# Fitting a minibinder to a chagasin-like domain

A binder that docks against exposed beta strands has to replace water at their backbone groups while accommodating the side chains alongside, which here are a mix of greasy, aromatic and charged. The target was a proteinase inhibitor I42 chagasin domain-containing protein from a Chloroflexota bacterium, and the binder was a 67-residue minibinder.

Target sequence: MTFSVSPSTAPPSPTGSIRPVSAGKGFGLIPDQDGQVVMVDADTDIIRLVLDDGWTWNVTADSAYLRLSSFGPLYGNGFTAQYWTFKLLQTGETKVSATGTPSCRSVSPPCDQPDRLYSVTIQTR

Starting binder: MNEEEARALVDVLSKAVSDDTEVDAVMPEDDTVAVQYYNKKDGKARFITFPDDSLEDMVEAVKEELN

This is the structural model for those sequences.
Amino acid sequence: MTFSVSPSTAPPSPTGSIRPVSAGKGFGLIPDQDGQVVMVDADTDIIRLVLDDGWTWNVTADSAYLRLSSFGPLYGNGFTAQYWTFKLLQTGETKVSATGTPSCRSVSPPCDQPDRLYSVTIQTR
Amino acid sequence: MNEEEARALVDVLSKAVSDDTEVDAVMPEDDTVAVQYYNKKDGKARFITFPDDSLEDMVEAVKEELN
């Protein structure tokens, strides 16, 4: 007999920890790397771009190398940022770019901050 | 998980993990929460993603995996 029964006929549900749904090796792209070429291990599962809060970012990546899987707010110790998680699809050289429009330009009175540019080249080895 | 819960999770985890680990950030998604952490001995970022759950259960799950 190798089947299991529903919780209504078995002991109460476990009180232990939940289990992860995924885990792996990541590489973080941060604002300080703007204009740089970064070396990433070929066995890296994801590339995660983290950019400053306060801008509306339009992020561009080559879909042959990077597939966007999720994006949203990132919460760290005492700060908030924005993240984009990419799955690394193949090894090689590829670029991640972003254009940021200041969010304060949409408020009254609008701020006077310029657009921002971000670009980093990834080399996998 | 909402912003308030995510910030509480980051704060609690930063205090609960071993000295060799630094929790960098928490990223809520639709029905999961990704935890990014840094191993101080090798300097490499890693991630673990869990089903979204109560704060107490999340803390315990992360501690079990990182410690």

All structures and binding outcomes here were computed, and none was measured. Each trial made one or more swaps in the running best, and these were kept only if the variant came out ahead.

## Trial 1

Q36->D replaced a glutamine on the binder's second strand that hydrogen-bonded to target R48. The prediction was that binding would be essentially untouched. The aspartate formed a salt bridge with R48, but the binder shifted, pairing its E22 and D24 with target R19 and losing the bridge from its K44 to target D41. The gains and losses may have cancelled.

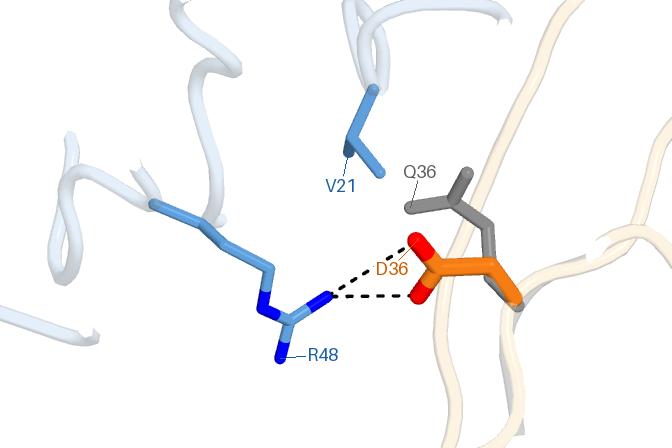
Q36->D near target V21 and R48, with the old side chain gray, the new one orange and target residues blue. Throughout, dashed lines are the polar contacts of just the one model drawn; only those that persist from model to model count as bonds in the text.

## Trial 2

D11->E and V23->A changed binder residues with no consistent target contact, while E64->K replaced a second-helix glutamate that hydrogen-bonded to target S17. In the modelled complex, the variant was affinity-neutral. None of the new residues settled against the target, so the S17 bond looked dispensable.

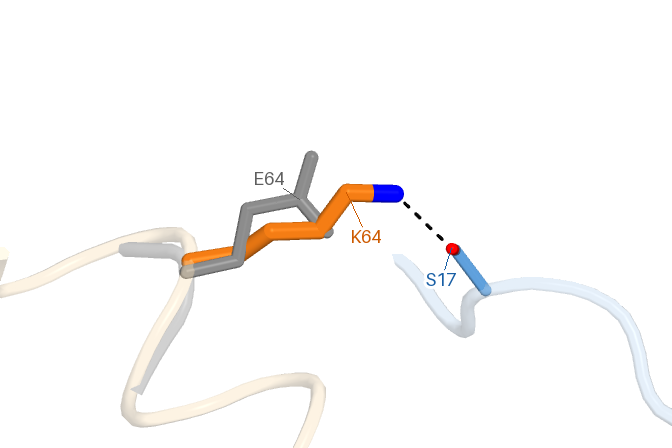
E64->K with target S17.

## Trial 3

E64->G removed that same side chain, the partner of target S17, on its own. This was probably a neutral change for binding. The glycine made no lasting contact and the binder shifted, again suggesting that little depended on the S17 bond.

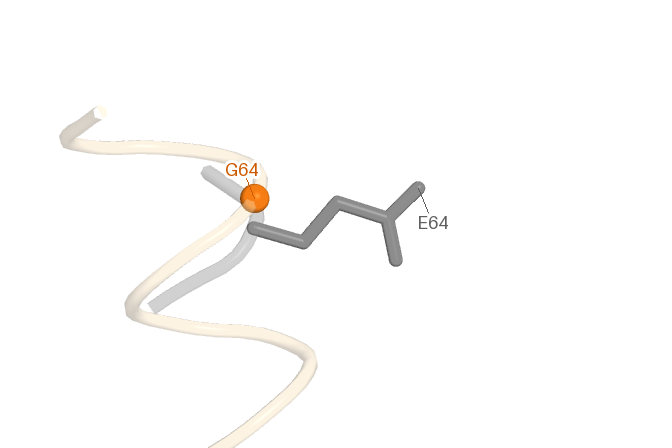
E64->G, with no target residue near enough to draw.

## Trial 4

E3->Q, Q36->P and E65->D altered binder residues that met target Y75, R48 and P20, respectively. Predicted binding was severely compromised, and the binder could not be placed reliably. Proline lacks a backbone NH and fits poorly within a strand, making it the natural suspect, though it was not tested alone.

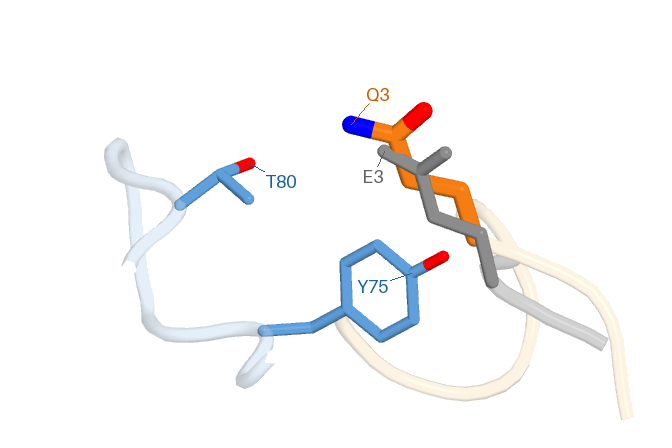
E3->Q with target Y75 and T80.

## Trial 5

R7->S shortened a first-helix arginine that lay against target Y75 and hydrogen-bonded to T80. With it came A25->L, at an alanine touching target L74, and E64->R, at the partner of target S17. The variant was computed to reduce affinity sharply, and no dependable docking emerged. Position 64 had tolerated lysine and glycine, so crowding by the leucine or loss of the arginine's contacts seemed more likely.

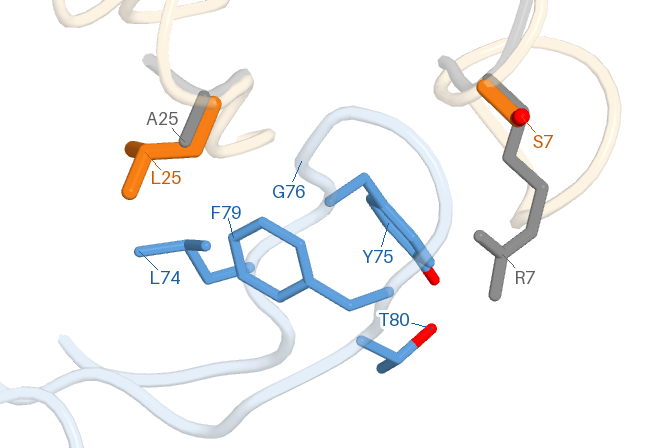
R7->S and A25->L laid onto the earlier pose, with target L74, Y75 and T80.

## Trial 6

V10->F enlarged a valine lying against target Y75, G76 and N77. E29->K reversed the charge of a residue hydrogen-bonded to target S70, and T49->M replaced a threonine whose backbone paired with target V21 and S22. The result was probably neither a better nor a worse binder. The phenylalanine still reached G76 and N77 and the lysine touched S70, but the methionine found no partner. The binder shifted, and new salt bridges to target R19 may have compensated.

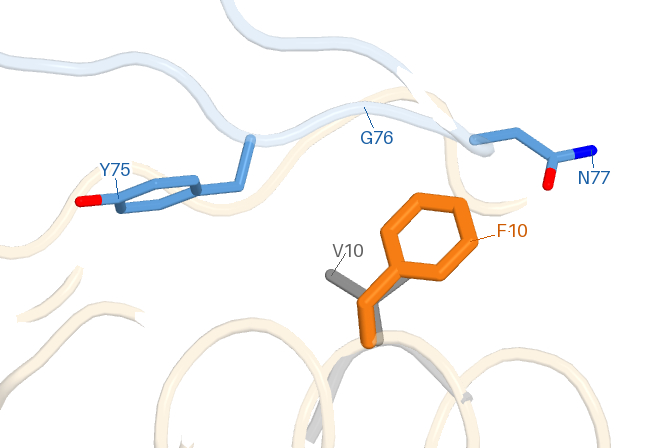
V10->F with target Y75, G76 and N77.

## Trial 7

A6->G removed a first-helix methyl group that rested on target Y75. Binding was predicted to improve, and this became the running best. The glycine only grazed Y75, but the binder repositioned: its M1 now lay on Y75, its E3 reached target T80 and its E22 paired with target R19, while its R7 let go of T80. Glycine usually costs helix stability, so the benefit probably came from room to settle differently around the tyrosine.

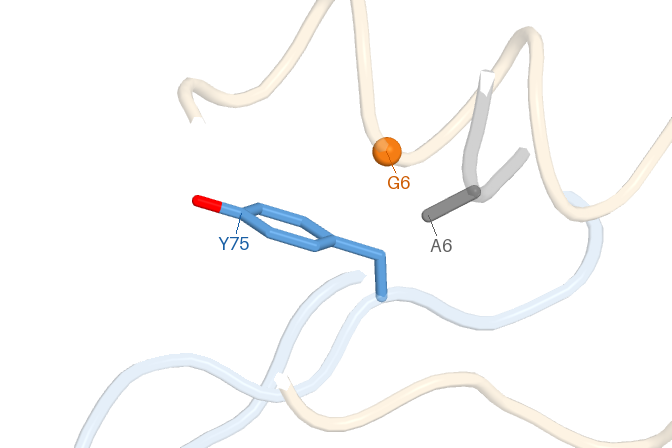
A6->G with target Y75.

## Trial 8

R7->K and V10->I changed helix residues that, respectively, brushed target Y75 and lay on G76 and N77. F47->I replaced a third-strand ring that covered target V21, G26, G28 and R48. The modelled effect on affinity was neutral. The lysine held no contact, I10 kept G76, and I47 kept V21 and R48. Evidently this pose did not require an aromatic ring at 47.

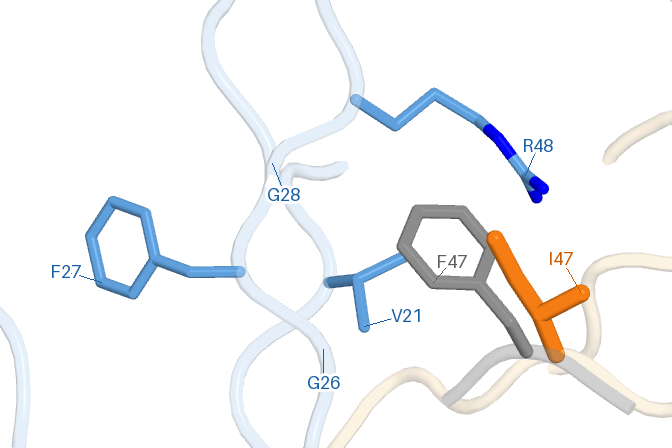
F47->I with target V21, G26, G28 and R48.

## Trial 9

D24->I removed the binder's charge paired with target R19. P28->I replaced a proline that sat on target P73 and Y75 and accepted a backbone hydrogen bond from Y83, and F47->W enlarged the ring over target V21 and R48. This was probably a far worse binder, with no trustworthy placement. Lost charge pairing or added bulk could each have been responsible.

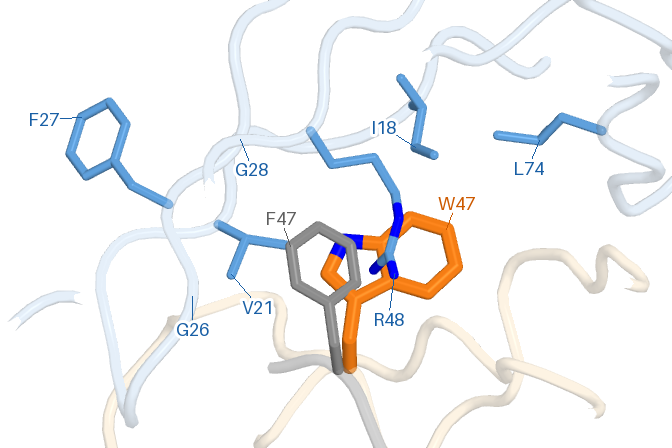
F47->W laid onto the earlier pose, with target V21, G26, G28 and R48.

## Trial 10

E29->D shortened a binder glutamate that now formed a salt bridge with target R48 and touched S70 and Y83. Predicted binding stayed about the same. The aspartate lost the bridge and only skimmed S70 and Y83, which suggested that these contacts contributed little.

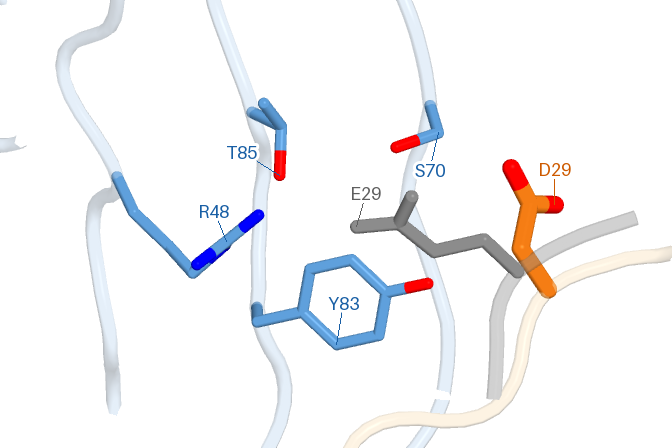
E29->D with target R48, S70 and Y83.

## Trial 11

G6->W put a large ring where the glycine grazed target Y75, and E29->S removed the acid paired with target R48. Q36->L replaced a glutamine that now touched target I18 and V21 and hydrogen-bonded to the R19 backbone. Computed affinity fell steeply. The tryptophan did lie on Y75, but the binder moved, its M1 left that ring, and its E22 and D24 lost target R19. S29 and L36 made only glancing contacts. Bulk at 6 may have undone the glycine's benefit, although the other swaps could share the blame.

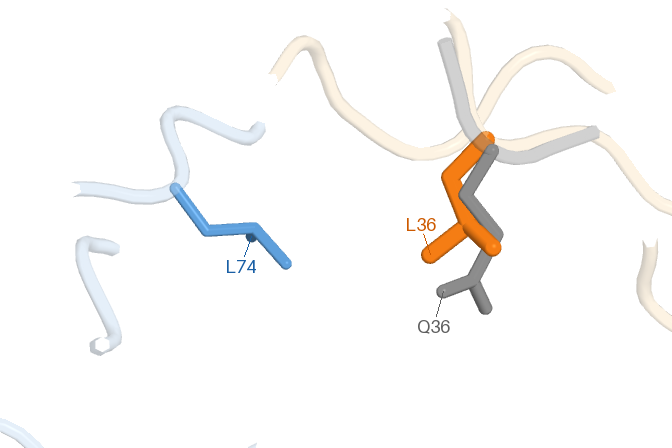
Q36->L with target L74.

## Trial 12

Q36->F replaced the glutamine beside target I18, R19 and V21, F47->S removed the ring over target G26, G28 and R48, and T49->D changed a threonine that by now had no regular contact. The variant was probably a better binder, and all three swaps were carried forward.

In a shifted pose, F36 lay against target G28, I30 and V50. S47 paired its backbone with target G26 and hydrogen-bonded to R48, D49 formed a salt bridge with R48, and binder A45 paired with the target G28 backbone. Binder E22 and D24 released target R19. Moving the ring from 47 to 36 plausibly let the strands pair while giving the arginine polar partners.

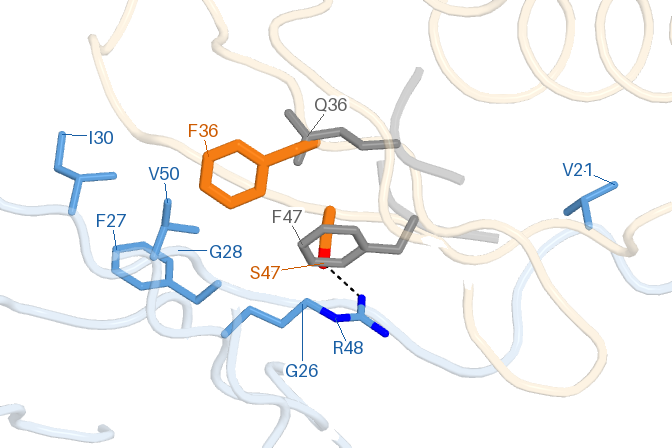
F47->S and Q36->F with target G26, G28, I30, R48 and V50.

## Trial 13

A25->E introduced an acid where the binder's first strand touched target L74. Binding was predicted to be badly compromised, and no convincing pose remained. A larger, charged side chain probably could not be buried against the leucine. The earlier loss with A25->L, though not isolated, also fitted a tight space.

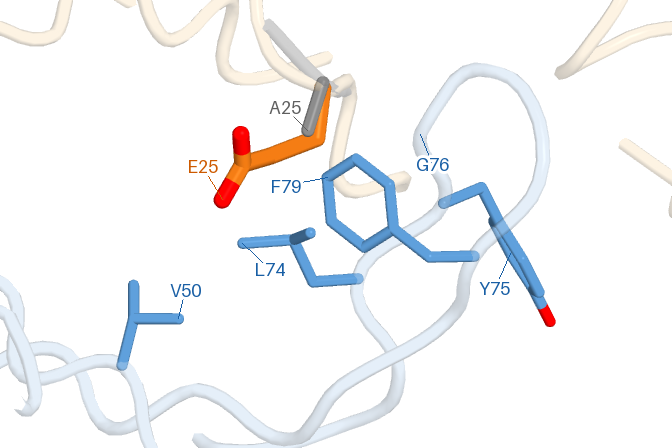
A25->E laid onto the earlier pose, with target V50, L74 and Y75.

## Trial 14

D49->M replaced the binder aspartate paired with target R48. In the model, this was an affinity-reducing change. The methionine made no stable contact, the binder shifted, and its F36 left target G28. Methionine had been tolerated in trial 6, when there was no salt bridge here to lose, so the acid probably helped hold the newer pose.

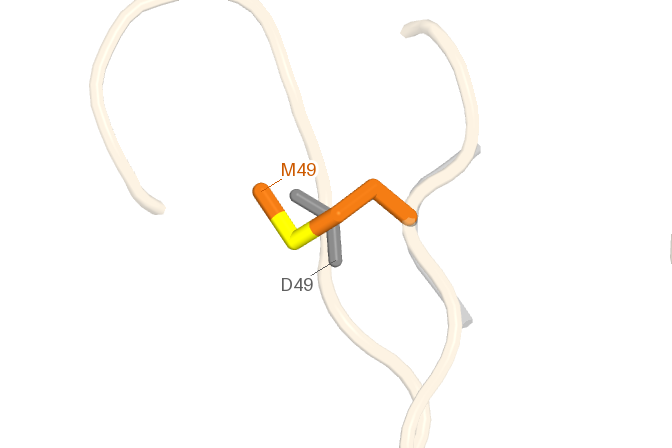
D49->M, with no target residue near enough to draw.

## Trial 15

D57->A removed a second-helix aspartate that formed a salt bridge with target R19. This was probably a better binder, and it became the running best. The alanine just brushed target I18, but binder I48 now rested on target P20, and binder D49 gained backbone pairing and packing with target V21. The salt bridge may have been holding the binder away from this closer fit.

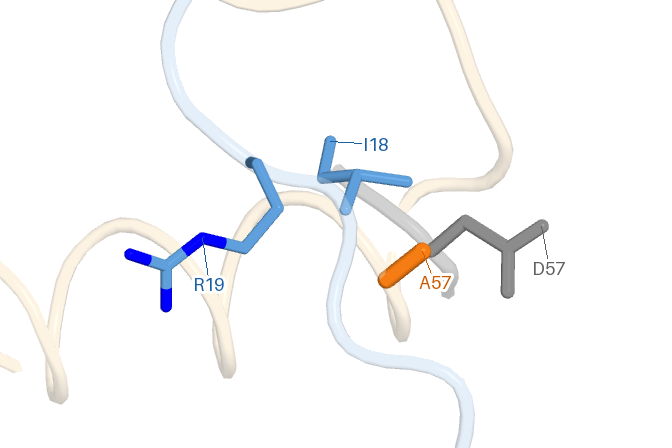
D57->A with target I18 and R19.

## Trial 16

V26->N changed a binder residue whose backbone paired with target Y75, S47->Y enlarged the serine bonded to target G26 and R48, and I48->Q made the contact with target P20 polar. Predicted binding was weakened. N26 hydrogen-bonded to target R48 and Y83 instead, Y47 paired with target G24 and bonded to D45, and Q48 scarcely reached P20. Binder A25 also left target L74. The strands appeared to have slipped out of register, and the new contacts did not make up for it.

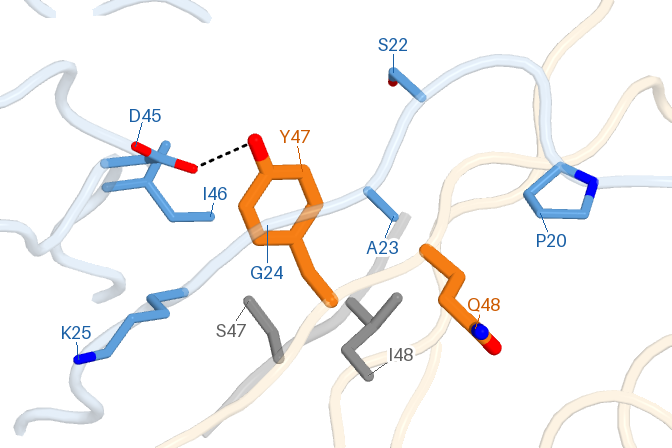
S47->Y and I48->Q with target P20, G24 and D45.

## Trial 17

M27->A trimmed a binder methionine lying on target R48, L74 and Y83, and P28->A replaced the proline against target P73, Y75 and Y83. A45->V enlarged a residue that paired with the target G28 backbone. The variant was computed to enhance affinity and became the running best. A27 still touched Y83 and A28 grazed it, while V45 kept its backbone bond and reached target I30. Binder F36 moved from G28 and I30 onto R48 and L74, perhaps into space the methionine had vacated. No swap could be credited alone.

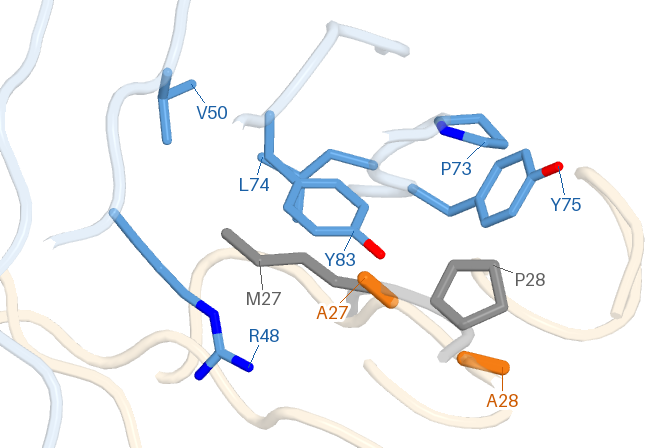
M27->A and P28->A with target R48, L74, Y75 and Y83.

## Trial 18

G6->H and T32->Y enlarged binder residues that lightly touched target Y75 and V21, respectively, while F50->V shrank a ring lying on target I18 and P20. This was probably a worse binder, and it was not kept. The histidine met Y75 as binder M1 lost it, the tyrosine only skimmed target R48, and the valine lost steady contact. Crowding at 6 and lost hydrophobic packing at 50 were both plausible causes.

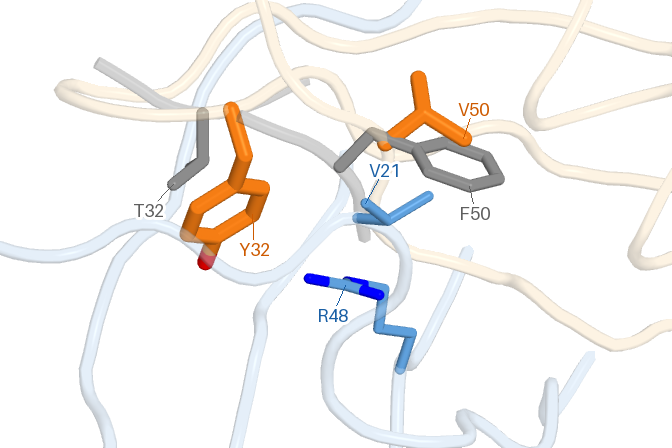
F50->V and T32->Y with target V21 and R48.

## What this target wants

The best design came from trial 17 and carried A6->G, M27->A, P28->A, Q36->F, A45->V, F47->S, T49->D and D57->A. It was predicted to bind far better than the start, with a confidently modelled interface.

Final binder: MNEEEGRALVDVLSKAVSDDTEVDAVAAEDDTVAVFYYNKKDGKVRSIDFPDDSLEAMVEAVKEELN

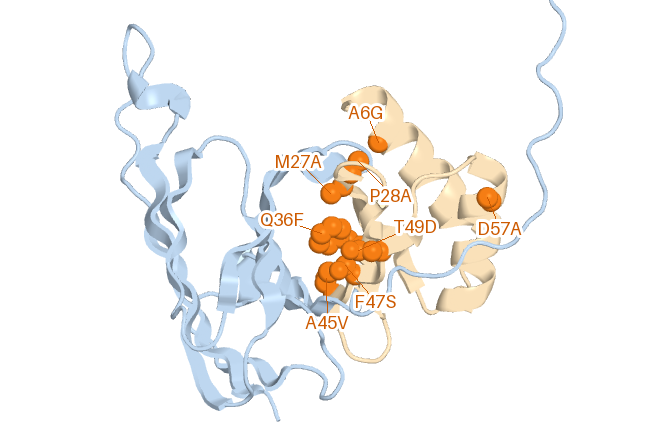
The final complex, with the target pale blue, the binder pale orange and the changed side chains as orange spheres.

The predictions favored a binder anchored by backbone pairing: its residues 45, 47 and 49 with target G28, G26 and V21, and its residue 26 with target Y75. Target R48 was best served by an acid at binder 49, with a small polar residue at 47 and an aromatic ring at 36 that also covered target V50 and L74. Hydrophobic side chains at binder 45, 48 and 50 suited target I30, P20 and I18. Small residues were favored at binder 6, 25, 27 and 28, around target L74, Y75 and Y83. Only the preferences at 6, 25, 49 and 57 were tested by single swaps.

The models argued against charge at binder 25 and losing the acid at 49 and, less directly, against bulk at 6 or 25 and proline at 36. Salt bridges were not automatically worth keeping: the one to target R48 from binder 49 appeared to matter, whereas alanine at binder 57 was favored over an acid paired with target R19.